# Editing a minibinder against phosphoribosylanthranilate isomerase

The target was N-(5'-phosphoribosyl)anthranilate isomerase from Lactiplantibacillus, an enzyme of tryptophan biosynthesis. The site consisted mostly of loops, which a 75-residue minibinder faced with its first and third helices.

Target sequence: MTQIKICGLMRPADVVMVNQALPDAIGMVFAPGRRRRITMATARQLSQQLDPRIRRVGVFTTNQLSEILALVQQHIIQVVQLHATVDDPRIASLMAAHVPVIQAMTPANATQCQADYLLLDNARPGSGQVLDWNQLQSQRPVRPFILAGGLTPTNIVTAINKVYPAMVDVASGVETAGNKDREKINLMVQRAHQTGVSTPLLTEIRRN

Starting binder: MSAREQIRAAVEEMRRYMRILQRRHPDLDLSEFWREVEELERRLEKPDADPKKIGEELLEVGRRVERYLMEFLRQ

Backbone model:
């Protein structure tokens, strides 16, 4: 089975959907300028309603370390996902504070991941474009990774069977007209859990 | 980048990942895997090395590390 993260939760209705589908993780976006960005107050509300079996990931770009740490310290998020440069100094700071870190990389720089967890995405995250899975299959990372970028109900099984990620990450592929779609979420979670065999990621993070 | 250089980067990736795992799990014994990676690196630097074969063997080491970690975490 392959784990799945549903990213970009924004509304209480999204929480109802994921509490029924039970993905392994969800993402909340704090990155400036992103359509799916939410406030700390909204994130607190969503986190209070989430099933404790679901891991809570915060997604950041240029955000200040103090903002990131505040979300962790208030137990709003459990994992920090960073979209930044390869040598981002926040990685070492967060890991020294015992905060699990996902580092988002392209396949070209994946071997340089210094964080607890590797996420592979295209150079334009959120574009809906997929990675070249045939090339990735032949040049697969030697460590476990989260596969992101353009995953949908129609392509998820093919993607998993080509590159055997430990987890898949999906945002727009479970949306209709910009909102989370219950049936797409159910189908994506079902297909991910029924496909592939891999080492679970984020297993050392206790469910609250 | 040449095939040899690509596999050399993958060896570095595996070493970095194993150091991360040991930091997160100080009791995790990765010594057998360190020896296997060292042997693969030694073979890679020989003039008649087959980088594609060594790369495939390195991926299998990675899969075995993942299985070993999963067993360790179930303790």
């Amino acid at each position: 089975m392959t784990q799945i993260k549903i990213c970009g939760l924004m509304r209480p209705a999204d929480v109802v959907m994921v509490n029924q589908a039970l993905p392994d993780a969800i993402g909340m976006v704090f990155a400036p300028g992103r359509r799916r960005r939410i406030t700390m107050a909204t994130a607190r509300q969503l986190s209070q309603q989430l099933d404790p079996r679901i891991r809570r990931v915060g997604v950041f770009t240029t955000n200040q370390l103090s903002e990131i740490l505040a979300l962790v310290q208030q137990h709003i998020i459990q994992v920090v996902q960073l979209h930044a440069t390869v040598d981002d100094p926040r990685i070492a700071s967060l890991m020294a504070a015992h905060v699990p870190v996902i580092q988002a990389m392209t396949p070209a720089n994946a071997t340089q991941c210094q964080a607890d967890y590797l996420l592979l995405d295209n150079a334009r995250p959120g574009s809906g474009q997929v990675l070249d899975w045939n090339q990735l299959q032949s040049q697969r990372p030697v460590r476990p990774f989260i596969l992101a970028g353009g995953l949908t109900p129609t392509n998820i099984v093919t993607a998993i069977n080509k590159v055997y990620p430990a987890m898949v990450d999906v945002a727009s592929g479970v949306e209709t007209a910009g909102n989370k779609d219950r049936e797409k979420i159910n189908l994506m979670v079902q297909r991910a859990h029924q496909t592939g065999v891999s080492t679970p990621l984020l297993t050392e993070i206790r469910r609250n | 980048m040449s095939a040899r250089e690509q596999i050399r980067a993958a060896v570095e990736e595996m070493r970095r990942y194993m150091r991360i795992l040991q930091r997160r799990h100080p009791d995790l014994d990765l010594s057998e895997f360190w020896r296997e990676v060292e042997e693969l690196e030694r073979r890679l630097e020989k003039p008649d090395a087959d980088p594609k074969k060594i790369g495939e063997e390195l991926l299998e080491v990675g899969r075995r590390v993942e299985r070993y970690l999963m067993e360790f975490l179930r303790q």

All structures and binding effects here were computed, not measured, and may be mistaken. Each mutant was built from and compared with the working design, the best binder up to that point.

## Y17->F and E66->R

Binder Y17, in helix 1, lay against target R143 and P144, while binder E66, in helix 3, touched target P144 and hydrogen-bonded to T199. Under Y17->F and E66->R, interaction with the target was predicted to be strongly disfavoured.

Both replacements kept their neighbours, and the arginine bonded to the backbone of target V142, but binder E13 lost contact with target P141. A new hydrogen bond was evidently no guarantee of improvement.

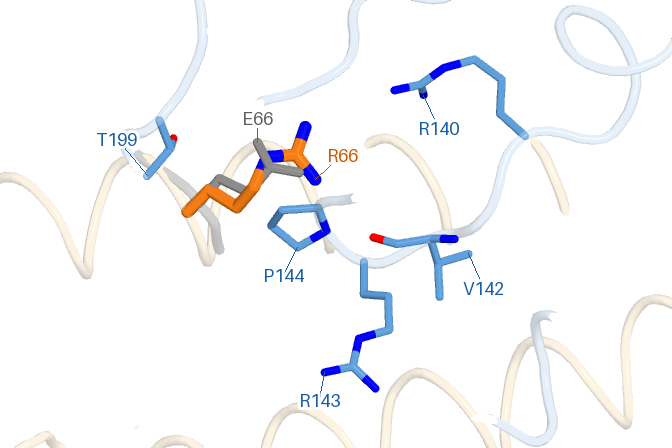
E66->R near target V142, P144 and T199, with the old side chain gray, the new one orange and target residues blue. Here and below, any dashes link polar atoms that lie close in one sampled model; some don't hold up in repeat predictions, and the text doesn't count them.

## Q6->E and E13->Y

In helix 1, Q6 grazed target Q139. Binder E13 nestled among target T111, P141, V142 and R143, hydrogen-bonding to the V142 backbone. The model said Q6->E with E13->Y greatly weakened the interface.

No reliable bound arrangement emerged. A tyrosine ring may have been too bulky for the glutamate's niche, though neither edit was tested alone.

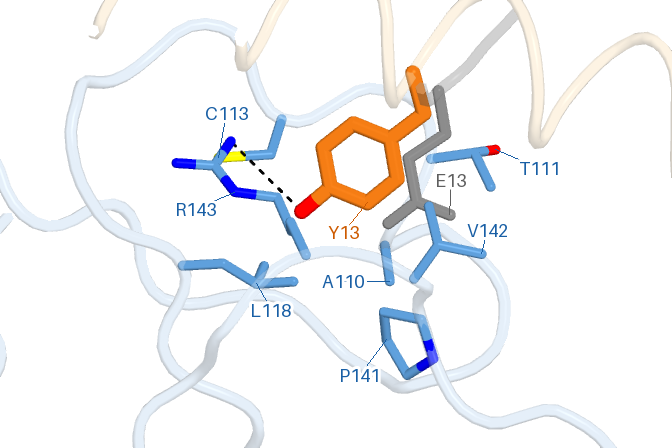
E13->Y beside target T111, P141, V142 and R143.

## I20->W and R24->Y

Further along helix 1, I20 touched target Q114, while R24 formed salt bridges with target D116 and E204 and a hydrogen bond with Y117. In the I20->W, R24->Y mutant, the binder's predicted hold was much weaker.

Its placement became uncertain. Losing a positive charge beside two acidic residues, or crowding from tryptophan, could have been responsible.

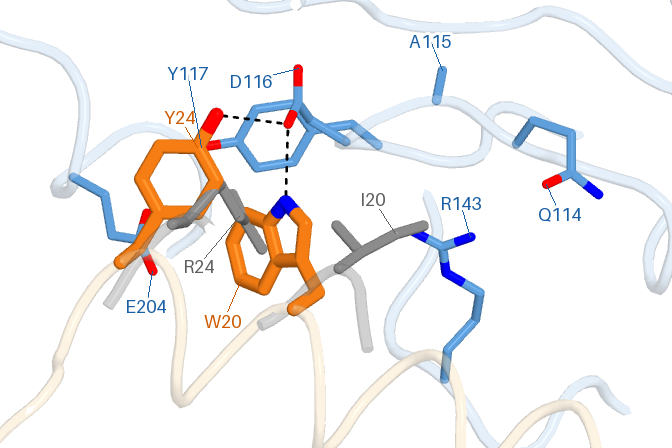
R24->Y and I20->W near target Q114, D116, Y117 and E204.

## E66->H

This edit replaced only the helix 3 glutamate beside target P144 and T199. Once E66->H was in the sequence, predicted affinity was higher, and the mutant became the working design.

Histidine kept both neighbours but exchanged the hydrogen bond to target T199 for one to the P200 backbone. Its compact ring, able to donate a hydrogen bond, probably suited this proline-lined surface. Meanwhile, binder R24 gained a bond to the backbone of target V99 and lost its salt bridge to E204.

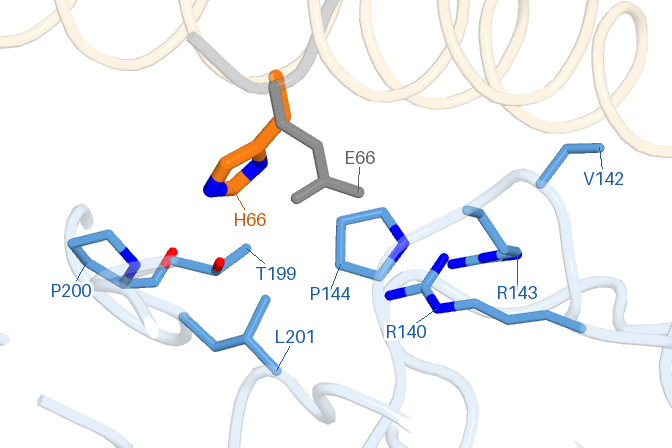
E66->H beside target P144, T199 and P200.

## A10->P and R24->L

In helix 1, A10 brushed target V142, and R24 linked to target D116 and the V99 backbone. For modelled binding, A10->P with R24->L was very harmful.

The model found no convincing complex. Proline tends to disrupt helices and leucine cannot form a salt bridge, so either edit might have done the damage.

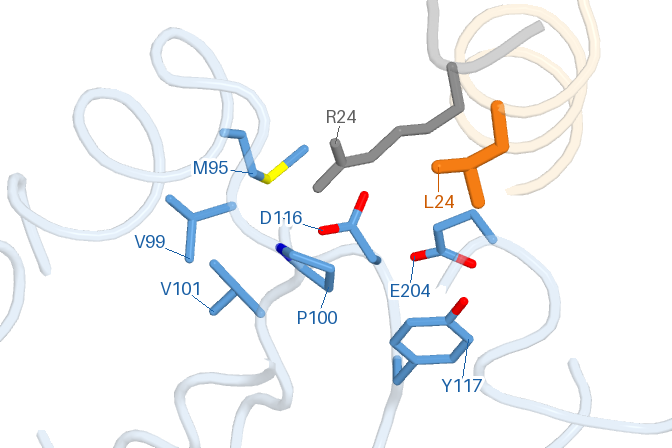
R24->L near target V99, D116 and Y117.

## E13->T

Binder E13 spanned target T111 and the P141 to R143 stretch, bonding to the backbone there. Computed binding strength for the E13->T mutant seemed far lower than for the working design.

Threonine still touched target V142 and R143, but lost T111, P141 and the hydrogen bond. It was probably too short to bridge the two loops. Elsewhere, binder H66 reached target L201 and binder R16 left target Q112.

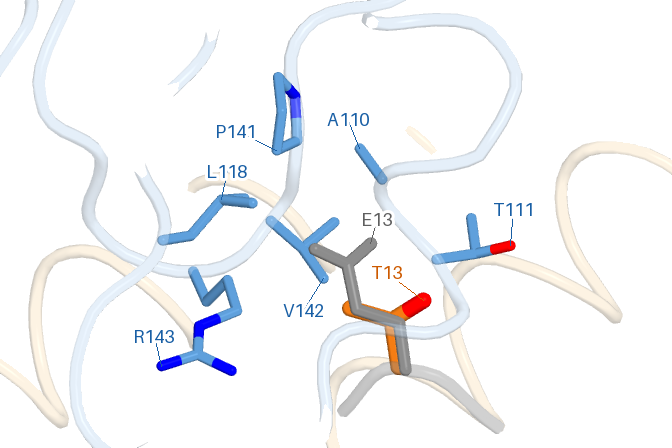
E13->T among target T111, P141, V142 and R143.

## Y17->R and L73->I

Binder Y17 rested on target R143 and P144, and L73, in helix 3, made a backbone hydrogen bond to target R207. Under Y17->R and L73->I, interaction was expected to be heavily disfavoured.

The binder could not be placed reliably. Trading an aromatic ring for a positive charge beside target R143 was a plausible cause, though isoleucine also suits helices less well than leucine.

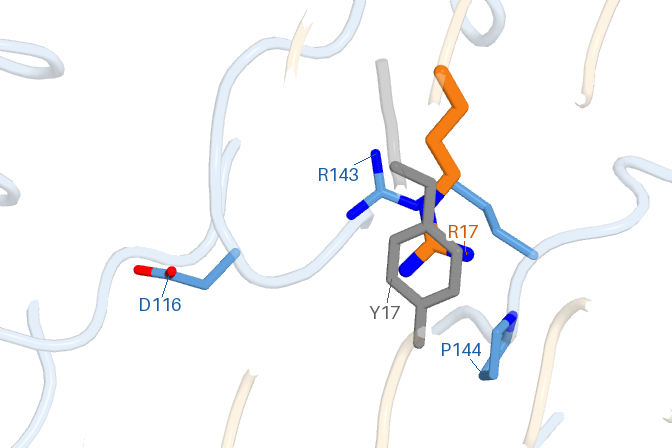
Y17->R beside target D116, R143 and P144.

## M14->L

M14, in helix 1, leaned on target V142. The model said M14->L left the interface about as strong as before, and the working design kept its methionine.

Leucine only skimmed the valine, suggesting that close contact here mattered little, at least with another hydrophobic side chain in place.

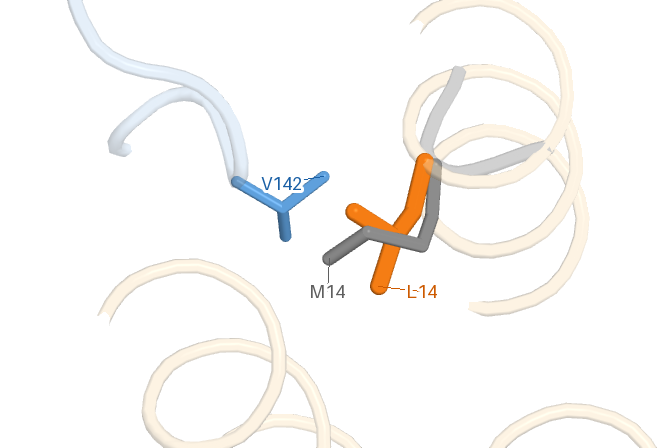
M14->L next to target V142.

## R16->F and Y17->E

R16, in helix 1, bonded to the backbone of target T111 and touched Q112, while binder Y17 covered target R143 and P144. In the R16->F, Y17->E mutant, the modelled hold was far weaker.

No dependable structure resulted. Glutamate might have paired with target R143, but that possibility apparently did not offset losing both the tyrosine ring and the arginine's hydrogen bond.

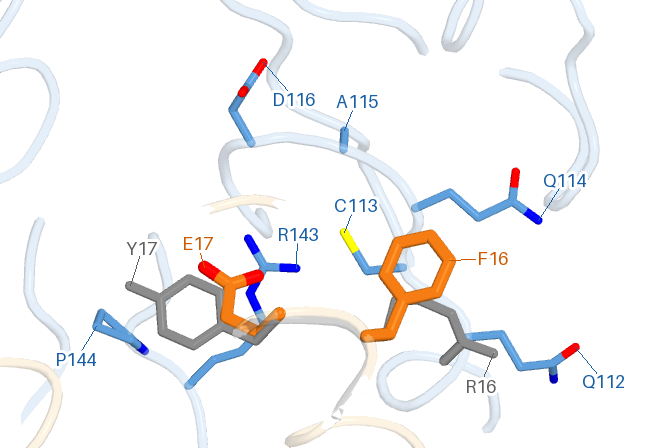
Y17->E and R16->F, laid onto the earlier design's pose, near target Q112, Q114, R143 and P144.

## E13->Q and R24->I

Binder E13 bonded to the backbone of target V142, and binder R24 engaged target V99 and D116. Once E13->Q and R24->I were in the sequence, expected affinity fell sharply.

The binding position was left unresolved. Glutamine is nearly glutamate's size, so its missing charge may have mattered, but removing the arginine's salt bridge could equally explain the result.

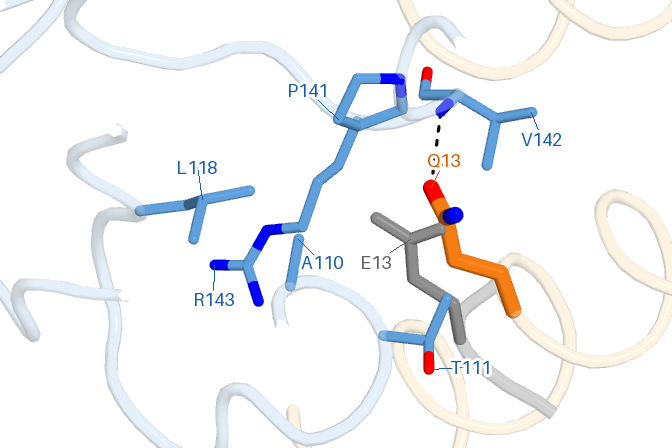
E13->Q near target T111, P141, V142 and R143.

## R23->E and L59->M

R23, in helix 1, touched target M95, while L59, in helix 3, sat against target R140 and V142. For predicted binding, R23->E with L59->M was harmful.

The binder settled in a different pose, with the glutamate making no consistent contact and the methionine meeting target R140 and Y164. Leaving target V142 may have been costly, but the shift made the two edits hard to untangle.

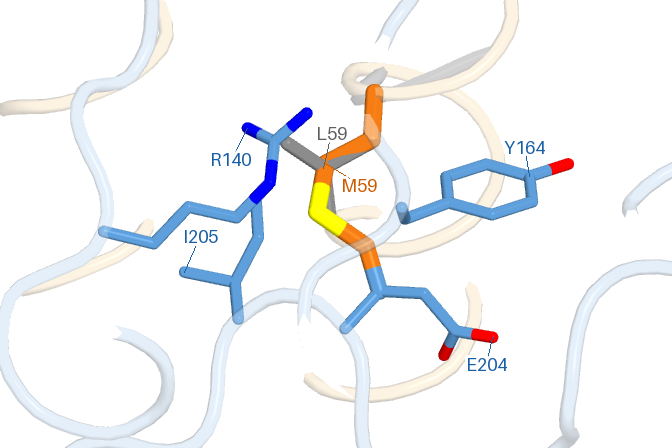
L59->M near target R140 and Y164, with the old binder laid onto the new pose.

## L59->E

Here the leucine facing target R140 and V142 was changed alone. Predicted binding strength for the L59->E mutant seemed lower than for the working design.

Glutamate found no lasting partner despite the nearby arginine. The leucine had probably been using the arginine's hydrocarbon stem, together with the valine, as a hydrophobic surface.

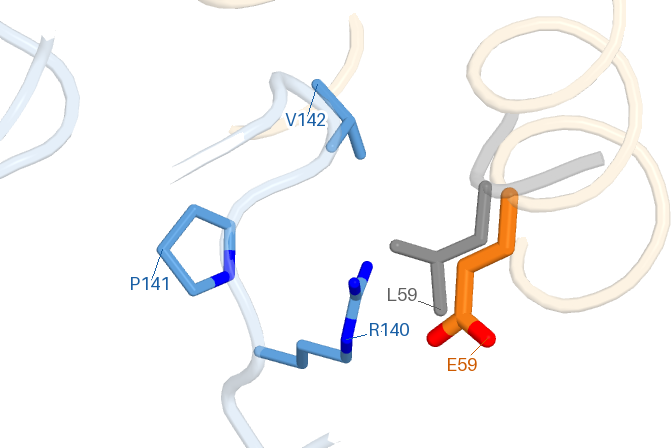
L59->E beside target R140, P141 and V142.

## A10->S and M70->L

Binder A10 lightly touched target V142, and M70, in helix 3, contacted target P200 and T203. Under A10->S and M70->L, interaction was predicted to be favoured, and both edits joined the working design.

Serine still only brushed target V142, while leucine kept P200 and dropped T203. The contacts did not explain the gain. The less flexible leucine may have settled on the proline more readily, but neither edit could be credited alone.

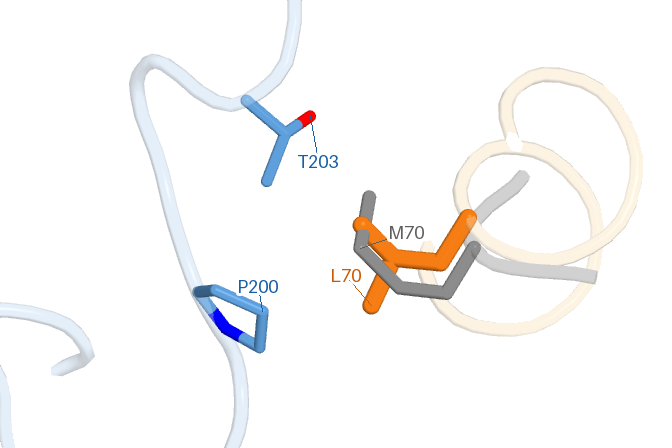
M70->L near target P200 and T203.

## A9->V and R16->F

A9, in helix 1, touched target T111. Binder R16 bonded to that residue's backbone and lay along target Q112 and Q114. The model said A9->V with R16->F weakened the interface.

Valine stayed on target T111, and phenylalanine met C113 and Q114, while binder R24 stopped packing against target D116. The lost backbone bond was a likely cost, consistent with the earlier mutant containing R16->F.

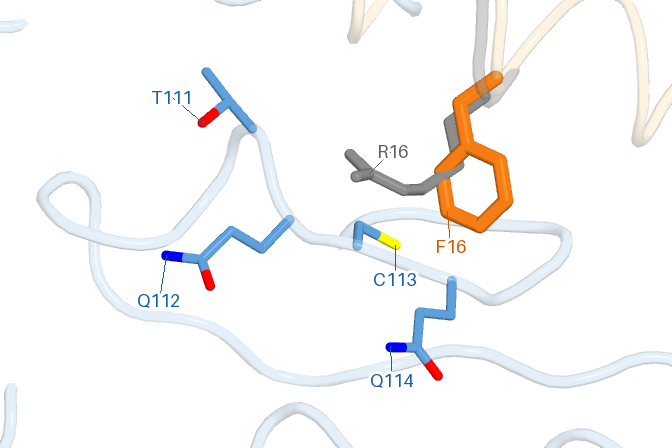
R16->F beside target T111, Q112, C113 and Q114.

## E13->R and R23->K

Binder E13 still occupied its niche by target T111 and V142, whereas binder R23 by now had no stable partner. In the E13->R, R23->K mutant, the computed hold was much weaker.

The model could not settle on a complex. Charge reversal beside target R143 seemed a likelier cause than the conservative lysine swap.

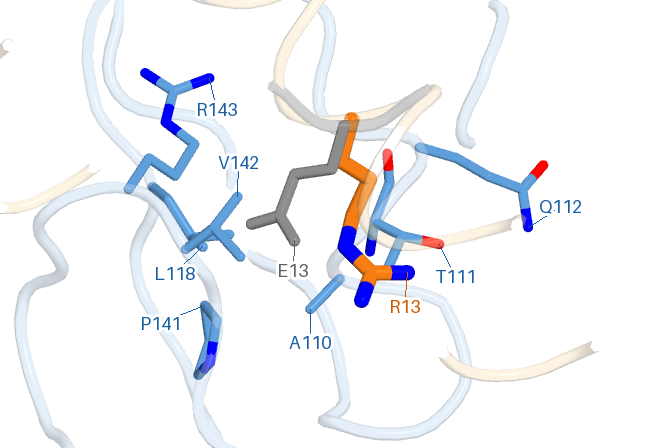
E13->R, laid onto the earlier design's pose, near target T111, V142 and R143.

## I20->L and L58->P

Binder I20 rested against target M95 and Q114, and L58, in helix 3, against target V142. Once I20->L and L58->P were in the sequence, predicted affinity was far lower.

The new leucine made only glancing contacts around target M95 and Q114, and proline scarcely reached V142. Proline may have distorted helix 3, with looser packing at binder position 20 adding to the loss.

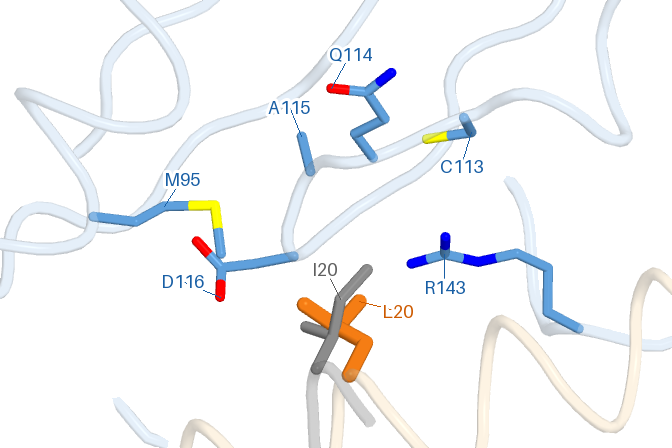
I20->L near target M95, Q114, A115 and D116.

## Q6->F and Y17->W

Binder Q6 just reached target Q139, and binder Y17 lay over target R143 and P144. For predicted binding, Q6->F with Y17->W was beneficial, and both edits were kept.

Phenylalanine made fuller contact with target Q139, and tryptophan retained R143 and P144. Binder E13 gained a hydrogen bond to the backbone of target R143, although binder R24 lost its packing against target D116. Broader aromatic surfaces probably covered this loop better, but each ring's share remained unknown.

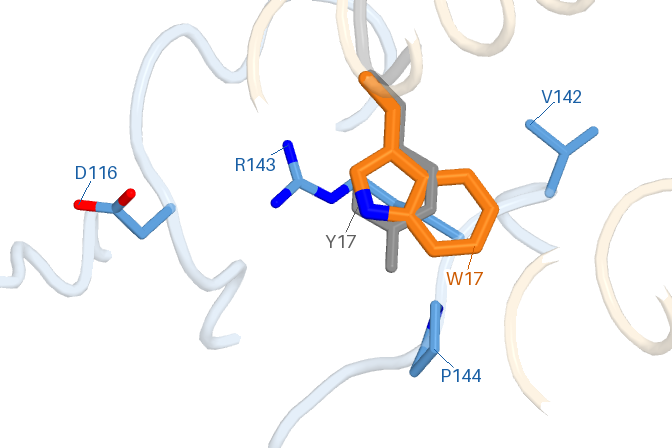
Y17->W beside target V142, R143 and P144.

## The resulting design and the target's preferences

The best design carried Q6->F, A10->S, Y17->W, E66->H and M70->L. It was predicted to bind far better than the starting binder, with a confidently modelled interface.

Final binder: MSAREFIRASVEEMRRWMRILQRRHPDLDLSEFWREVEELERRLEKPDADPKKIGEELLEVGRRVHRYLLEFLRQ

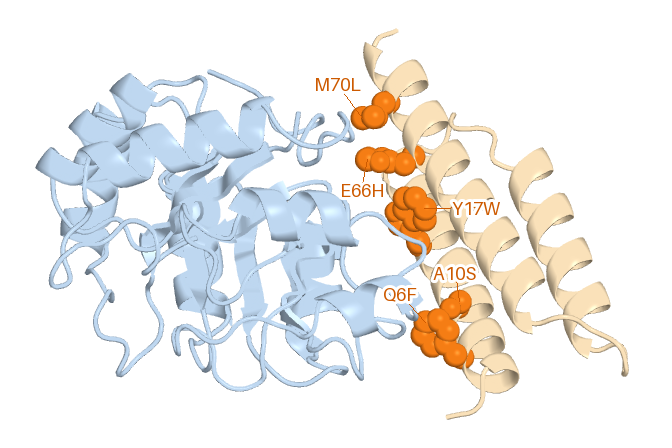
The whole final complex, with the target pale blue, the binder pale orange and side chains that differ from the start as orange spheres.

The predictions favoured a binder built around the target loop from Q139 to P144. Glutamate at binder position 13 bonded to its backbone, and every mutant replacing it fared far worse. Around it, the preferred design placed phenylalanine at 6, tryptophan at 17 and leucines at 58 and 59, while position 14 accepted methionine or leucine.

Beyond that loop, the model favoured keeping binder R16 for the backbone of target T111, binder I20 for target M95 and Q114, and binder R24 for target D116, though these positions were only tested in paired edits. Near target P200, it preferred histidine at binder position 66, and leucine at 70 together with serine at 10.

The predictions argued against shortening or reversing the charge of binder E13, putting charged residues at 17 or glutamate at 59, removing the arginines at 16 and 24, and placing proline inside either contacting helix.